# Minibinder design review: YjaB

The target was the putative N-acetyltransferase YjaB from Actinomycetes.

Target sequence: MTSSPRHDADLAGRPETPRVRRATAADGEAVTAVFLASRAAALPYLPRLHSDEQTRAWIEAVVLPGSTVWVAELGDPAEVVGFAALDGTVLDHLYLRPDVRRRGIGTALLETVREASPGRLSLHVFQRNTGARAFYERHGFLAGEFDDGSRNEENEPDVTYHWTAG

Starting binder: MLSPLAYANYIYEKAKKNPSSKPEDKEEFEKYVREYIAEHGPYRYGFLESNHPIEDEKDIKKYVELAFRVFNKLIELQKQ

Predicted starting complex, target first:
């Protein structure tokens, strides 16, 4: 049996290879959609404290203008499938559309954040979000303070993670 | 006492009815958050997310400022 000749017909990245870029104000709707979808899938046990409209207003008026935000895009035409928001040393957000998890997109966003950071990061994860905790631990974050959740709006136990460039 | 989130929703609804009272509502909300912290201690507030505890006067002022950015944006979006 003769095999077909091999072809390398595509020197460009795969359609599913993520592109990471700085967010702009125009990304408000797409970032909001990722935030809502990600939390609904990963955190179904949280109370619903805010309307979709309040969430959009918060993304557009607080997150995008007040922090350094990157989006991850897939496909052609490009579609926003994830984002990360950095405020100084605090990684406030890292969210992915549920259907694109476990494809290295979270790692790509996190590495972009680390490169832009001053060499230290901290963040909060809900204790029951075992997937996110495993992800950060795998990437060299160490668990610090555990909190019973009485001091967050969701009243859900969380834990602080820390990372230092070494 | 209502949580700061519940009171923020109250202030939002009040501001919708009378936009010209915004400065008064902001000062009222600031006073409310201060009293809440005095009674219940420092909190982190996820929705209006600094993820920093609200502990001192600087934190309270920042939290209130962020809350009113959201409220003003909601009003703006509703005018479409």
């Amino acid at each position: 049996m003769t095999s077909s000749p091999r072809h390398d017909a595509d020197l460009a990245g795969r359609p599913e290879t993520p592109r990471v870029r700085r967010a702009t104000a125009a990304d408000g709707e797409a970032v909001t959609a990722v935030f809502l979808a990600s939390r609904a899938a990963a955190l179904p046990y949280l109370p619903r404290l805010h309307s979709d409209e309040q969430t959009r207003a918060w993304i557009e008026a607080v997150v995008l203008p007040g922090s350094t935000v990157w989006v991850a895009e897939l496909g052609d035409p490009a579609e926003v499938v994830g984002f990360a928001a950095l405020d100084g040393t605090v990684l406030d957000h890292l969210y992915l559309r549920p259907d694109v998890r476990r494809r290295g997109i979270g790692t790509a966003l996190l590495e972009t954040v680390r490169e832009a950071s001053p060499g230290r990061l901290s963040l909060h994860v809900f204790q029951r979000n075992t997937g996110a905790r495993a992800f950060y631990e795998r990437h060299g974050f160490l668990a610090g303070e555990f909190d019973d959740g009485s001091r967050n709006e969701e009243n859900e136990p969380d834990v602080t993670y820390h990372w230092t460039a070494g | 006492m209502l949580s700061p989130l519940a009171y923020a929703n109250y202030i939002y609804e009040k501001a919708k009815k009378n936009p010209s009272s915004k400065p008064e509502d902001k000062e009222e909300f600031e006073k409310y958050v201060r009293e809440y912290i005095a009674e219940h201690g420092p909190y982190r507030y996820g929705f209006l997310e600094s993820n920093h505890p609200i502990e001192d006067e600087k934190d309270i002022k920042k939290y209130v400022e962020l809350a009113f950015r959201v409220f003003n944006k909601l009003i703006e979006l509703q005018k479409q």

All structures and outcomes here are computed predictions, plausible but never checked by measurement.

## Glu49→Asn + Asn51→His

Both swaps lay in a binder loop. Glu49 grazed target Asp92 and His93, while Asn51 hydrogen-bonded to Asp92 and rested against target His124. The candidate ranked level with the starting design, which remained the parent. Neither new residue kept a steady contact, suggesting that the original ones contributed little.

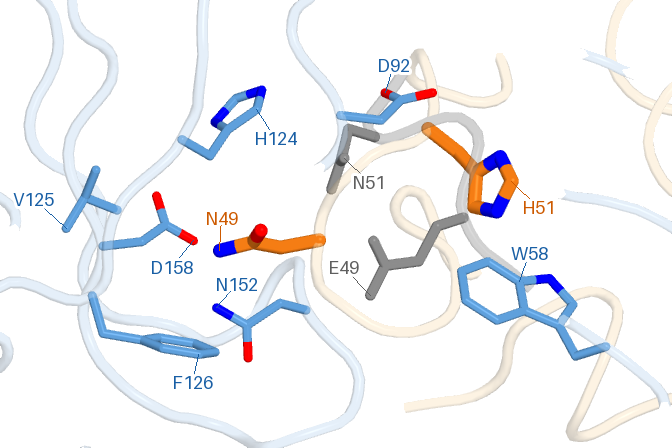
Asn51→His and Glu49→Asn near target Asp92 and His124, with old side chains gray, new ones orange and target residues blue. Only one of the repeated predictions is pictured each time, with dashes for its possible hydrogen bonds; only those that persist from model to model count as bonds in the text.

## Arg69→Leu + Leu77→Thr

On binder helix 3, Arg69 brushed target Ala61, and Leu77 lay against target Arg56 and Ala57. This pair came out behind in the prediction. Leu69 only skimmed target Ala61 and Val62, and Thr77 just reached target Glu53. The shorter, more polar threonine probably covered the target helix less well, although the swaps were not tested separately.

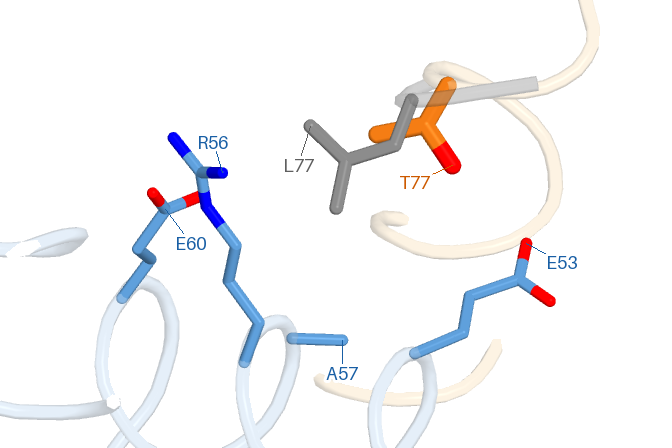
Leu77→Thr beside target Glu53, Arg56, Ala57 and Glu60.

## Leu5→Tyr + Leu74→Tyr

Leu5, on binder helix 1, leaned on target His50, while Leu74, on helix 3, covered target Glu53, Gln54 and Ala57. The swaps were predicted to be harmless but brought no gain, so the parent stayed. Tyr5 still met His50, and Tyr74 kept Glu53 and Gln54 as binder Val70 took over Ala57. The rings seemed merely to redistribute the packing.

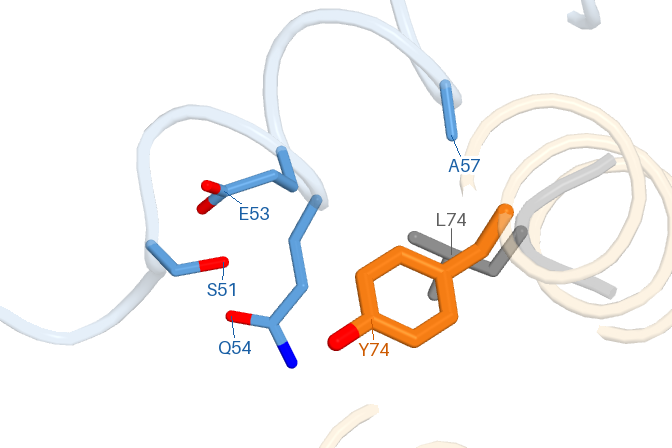
Leu74→Tyr with target Ser51, Glu53, Gln54 and Ala57.

## Leu5→Arg + Phe47→Tyr

Binder Leu5 touched target His50, and Phe47, in the binder loop, nestled against target His50, Gln54 and Trp58. The candidate ranked higher and became the parent.

In a shifted pose, Arg5 hydrogen-bonded to His50, packed against His50 and Trp58, and formed a salt bridge with target Glu153, which also gained a hydrogen bond from binder Ser3. Tyr47 moved to target Ser150 and Arg151, bonding to the Ser150 backbone. Arginine plausibly suited this site because it can lie along aromatic rings while reaching an acid, but either swap could have contributed.

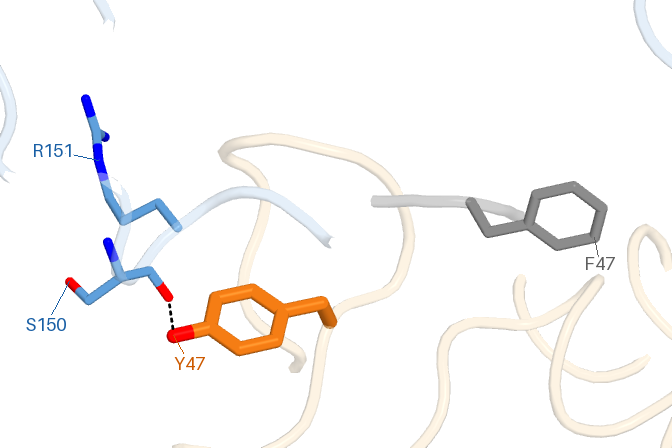
Phe47→Tyr near target Ser150 and Arg151, with the old binder laid onto the new pose.

## Arg5→Ser + Asn51→Trp

Binder Arg5 linked target His50, Trp58 and Glu153, while Asn51 now hydrogen-bonded to target His124 and touched target Arg151. Replacing them was predicted to diminish binding. The pose moved, and Ser5 bonded to Glu153 as binder Ser3 let go of it. Trp51 spread over target His124, Val125, Phe126 and Asp158, but that broad contact apparently could not offset the loss of arginine's reach and charge.

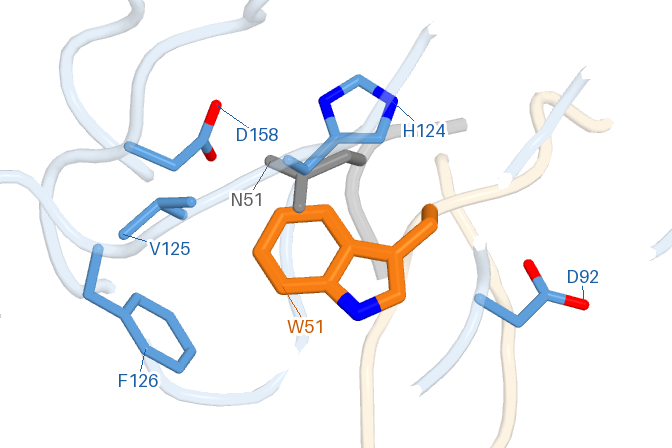
Asn51→Trp near target His124, Val125, Phe126 and Asp158, with the old binder overlaid on the new pose.

## Leu66→Pro + Val70→Lys

On binder helix 3, Leu66 sat against target Val62, and Val70 lightly touched target Ala57, Trp58, Ala61 and Val62. The candidate ranked far lower. No reliable pose emerged, so there were no new contacts to interpret. Proline may have disrupted the helix, and lysine may have forced a charge against a nonpolar patch.

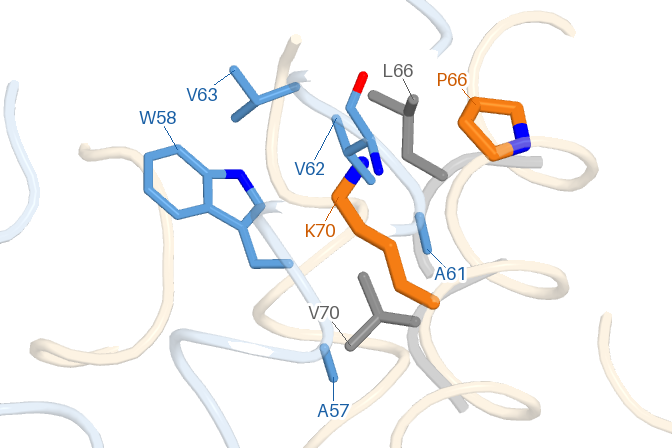
Val70→Lys and Leu66→Pro near target Trp58, Ala61 and Val62, with the variant laid onto the parent's pose.

## Glu13→His + Gln80→Glu

Glu13, on binder helix 1, grazed target Gln54, and the binder's terminal Gln80 grazed target Arg56. Together the swaps were predicted to be harmful. The pose shifted, and neither new residue held a steady contact. Such marginal interactions did not explain the decline.

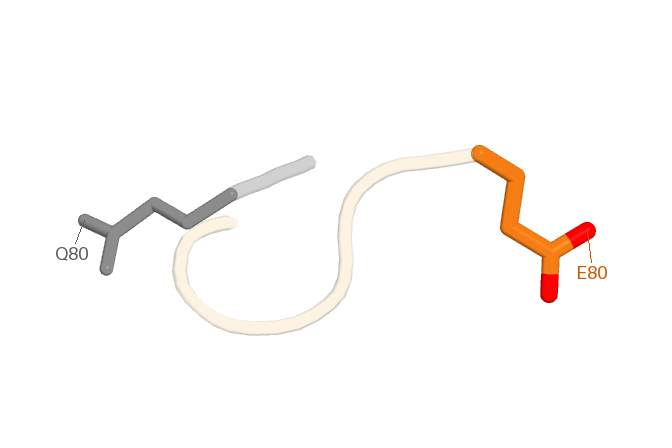
Gln80→Glu, with the old binder laid onto the new pose and no target residue near enough to draw.

## Arg44→Lys + Asn51→Arg

In the binder loop, Arg44 had originally formed a salt bridge with target Asp158 but had no steady partner in this parent. Asn51 bonded to target His124 and rested against target Arg151. The candidate came out ahead in the prediction, and both swaps were carried forward.

Arg51 kept the packing against His124 and Arg151 and added salt bridges to target Asp147 and Asp158. These probably outweighed repulsion from the nearby Arg151. Lys44 made no lasting contact, though an indirect contribution could not be excluded.

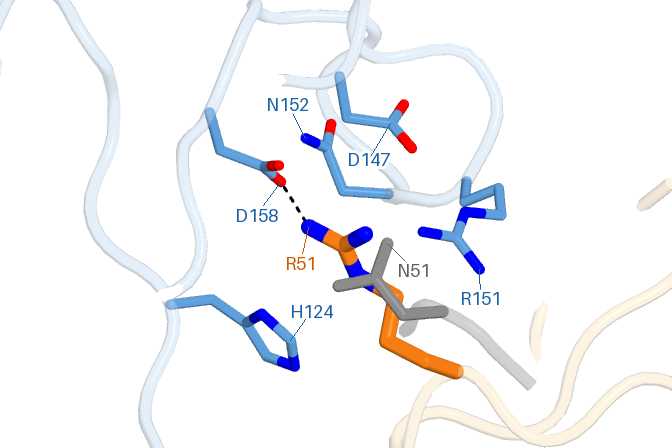
Asn51→Arg among target His124, Asp147, Arg151 and Asp158.

## Glu13→Pro + Lys73→Met

Binder Glu13 skimmed target Gln54. Lys73, on helix 3, stretched across target Ala57, Glu60 and Ala61, forming a salt bridge with Glu60. The pair was predicted to destabilize the complex severely. Met73 retained the packing without the bridge, the pose shifted, and binder Leu77 left target Arg56. Both the missing charge and a proline distorting helix 1 were plausible causes.

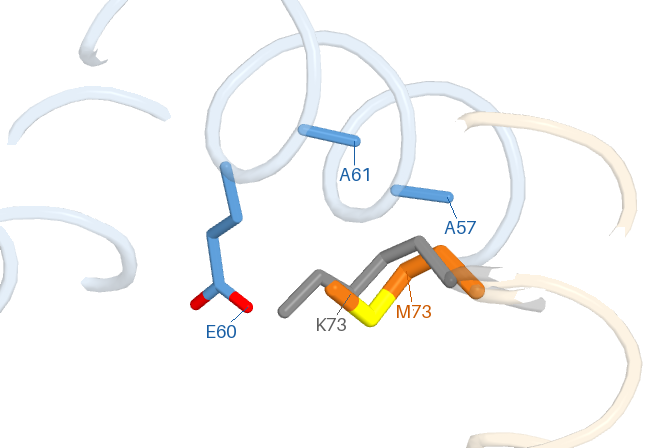
Lys73→Met beside target Ala57, Glu60 and Ala61.

## Arg5→Tyr + Glu49→Ser

Binder Arg5 engaged target His50, Trp58 and Glu153, and loop residue Glu49 now hydrogen-bonded to Trp58. This candidate ranked below the parent. In an altered pose, Tyr5 touched His50 and bonded to the backbone of target Leu49, while Ser49 found no steady partner. Binder Lys44 gained contacts around target Arg151, but these apparently did not compensate for losing the links to Trp58 and Glu153.

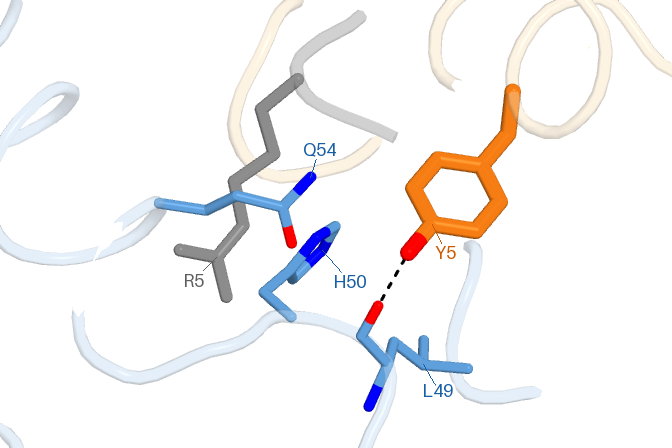
Arg5→Tyr near target Leu49, His50 and Gln54, with the old binder overlaid on the new pose.

## Asn9→Arg + Tyr47→Trp

Asn9, on binder helix 1, hydrogen-bonded to target His50 and Gln54, whereas binder Tyr47 no longer had a steady contact. The prediction put this candidate far behind. Arg9 only brushed Gln54, and Trp47 settled against His50 and Gln54. As the pose shifted, binder Arg5 lost its bond to His50 and Ser3 released target Glu153. The bulkier residues may have displaced a closely fitted polar network.

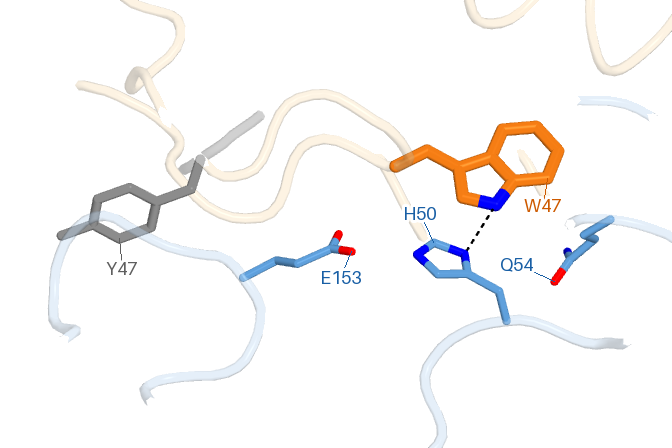
Tyr47→Trp near target His50, Gln54 and Glu153, with the old binder laid onto the new pose.

## Glu13→Ser + Arg51→Leu

Binder Glu13 just reached target Gln54, while Arg51 paired with target Asp147 and Asp158. The swaps were predicted to diminish binding. Ser13 had no steady contact, and Leu51 lay against target Arg151 and Asn152. The likeliest cost was leucine's inability to form salt bridges with the aspartates.

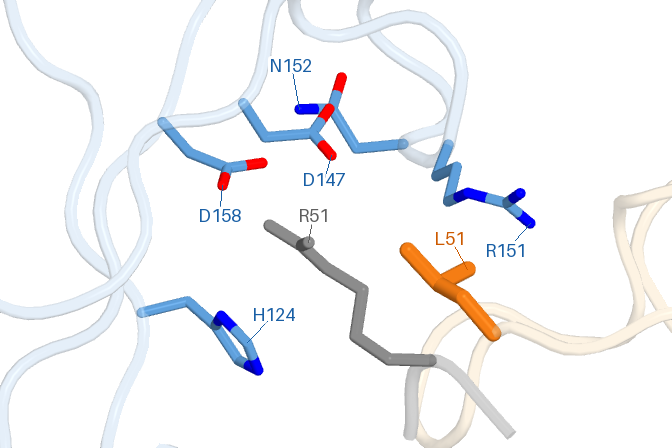
Arg51→Leu among target Asp147, Arg151, Asn152 and Asp158.

## Ser3→Tyr + Glu13→Ser

Ser3, in the binder's opening loop, hydrogen-bonded to target Glu153, and Glu13 grazed target Gln54. The ranking was essentially unchanged, and the parent was retained. Tyr3 packed against Glu153 and bonded to the backbone of target Arg151, perhaps balancing the loss of binder Arg5's hydrogen bond to target His50. The apparent tolerance of Ser13 also pointed to Arg51→Leu as the previous candidate's main liability.

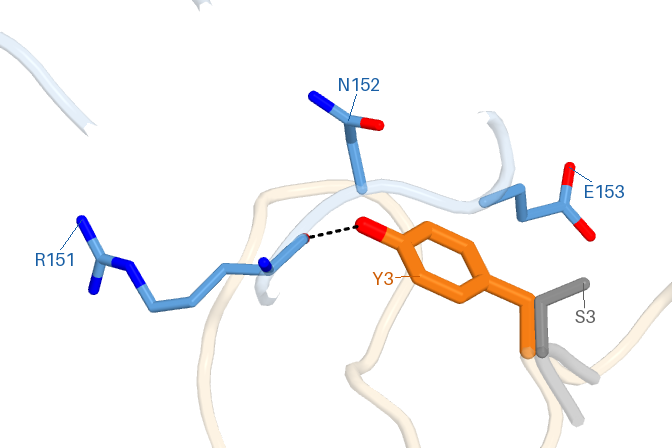
Ser3→Tyr beside target Arg151, Asn152 and Glu153.

## Lys73→Gln + Leu74→Phe

On binder helix 3, Lys73 formed its salt bridge with target Glu60, and Leu74 covered target Glu53, Gln54 and Ala57. This combination was predicted to be very harmful. Gln73 replaced the bridge with a hydrogen bond, and Phe74 lacked the Ala57 contact. The pose shifted, separating binder Ser3 from target Glu153 and Arg5 from target Trp58. Since an earlier candidate had tolerated tyrosine at position 74, the lost charge was the stronger suspect, though it was never isolated.

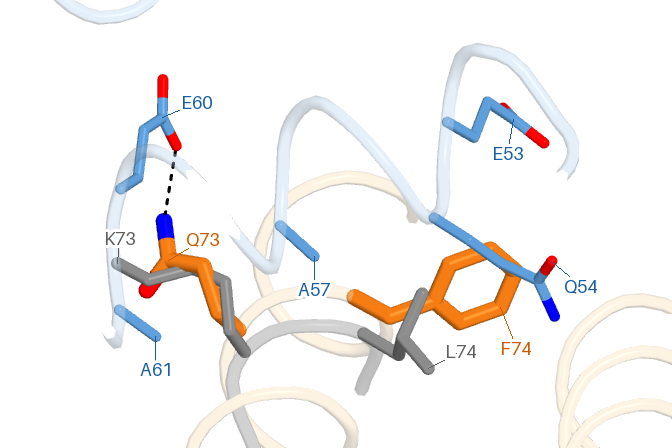
Lys73→Gln and Leu74→Phe along target Glu53, Gln54, Ala57 and Glu60.

## Arg51→Pro + Leu66→Ile

Binder Arg51 bridged target Asp147 and Asp158, and Leu66 rested on target Val62. The candidate came out behind in the prediction. Ile66 preserved the Val62 contact, although binder Arg69 slipped off target Ala61. Pro51 only skimmed target Arg151, again suggesting that the loop's salt bridges mattered.

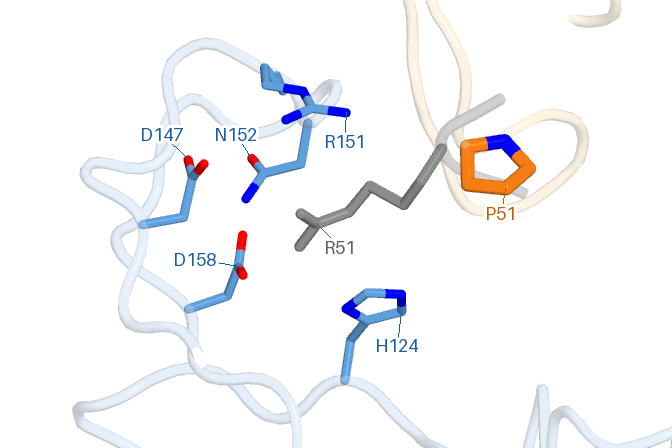
Arg51→Pro near target His124, Asp147, Arg151 and Asp158.

## Arg5→Met + Tyr47→Thr

Binder Arg5 combined packing against target His50 and Trp58 with polar links to His50 and Glu153, while Tyr47 had no steady partner. The pair ranked lower. Thr47 was likewise unengaged, and Met5 reproduced the packing without the hydrogen bond or salt bridge. This suggested that arginine's charged tip contributed something that shape alone could not.

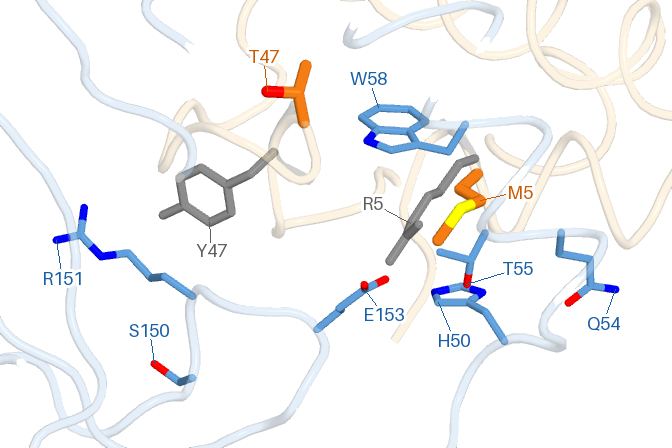
Arg5→Met and Tyr47→Thr with target His50, Trp58, Arg151 and Glu153.

## The resulting design

The best design carried Leu5→Arg + Arg44→Lys + Phe47→Tyr + Asn51→Arg. It ranked far higher than the start, and its interface was predicted with confidence.

Final binder: MLSPRAYANYIYEKAKKNPSSKPEDKEEFEKYVREYIAEHGPYKYGYLESRHPIEDEKDIKKYVELAFRVFNKLIELQKQ

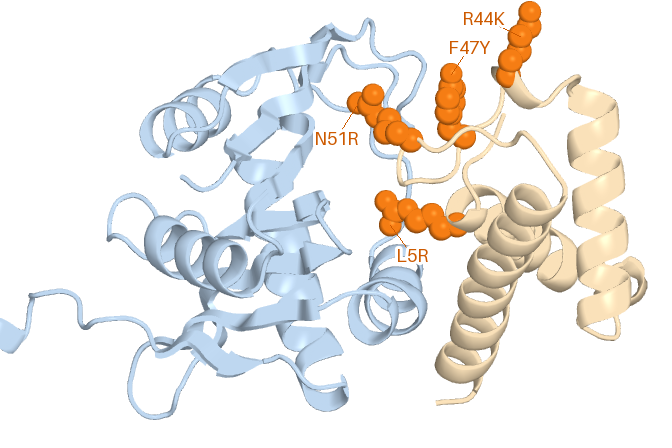
The whole final complex, with the target pale blue, the binder pale orange and side chains that differ from the start as orange spheres.

## What the predictions favored

Because swaps came in pairs, individual preferences remained inferences. Above all, the predictions favored long, positively charged binder side chains that packed against the target while reaching its acids: Arg5 at His50, Trp58 and Glu153; Arg51 at His124, Asp147 and Asp158; and Lys73 at Ala57, Glu60 and Ala61. Every candidate that replaced one of these ranked lower, even when packing survived.

Around them, the favored binder kept nonpolar Leu66, Val70, Leu74 and Leu77 against the target helix from Glu53 to Val62, and a compact, polar Asn9 bonded to target His50 and Gln54. Binder Ser3 and Glu49 added hydrogen bonds to target Glu153 and Trp58, respectively, though position 3 also appeared to accept tyrosine. Lys44 and Tyr47 ended without steady contacts, leaving their value uncertain.

The predictions argued against removing the key positive charges, putting proline in the binder's helices, placing a charge at position 70, shortening Leu77, or enlarging positions 9 and 47 together.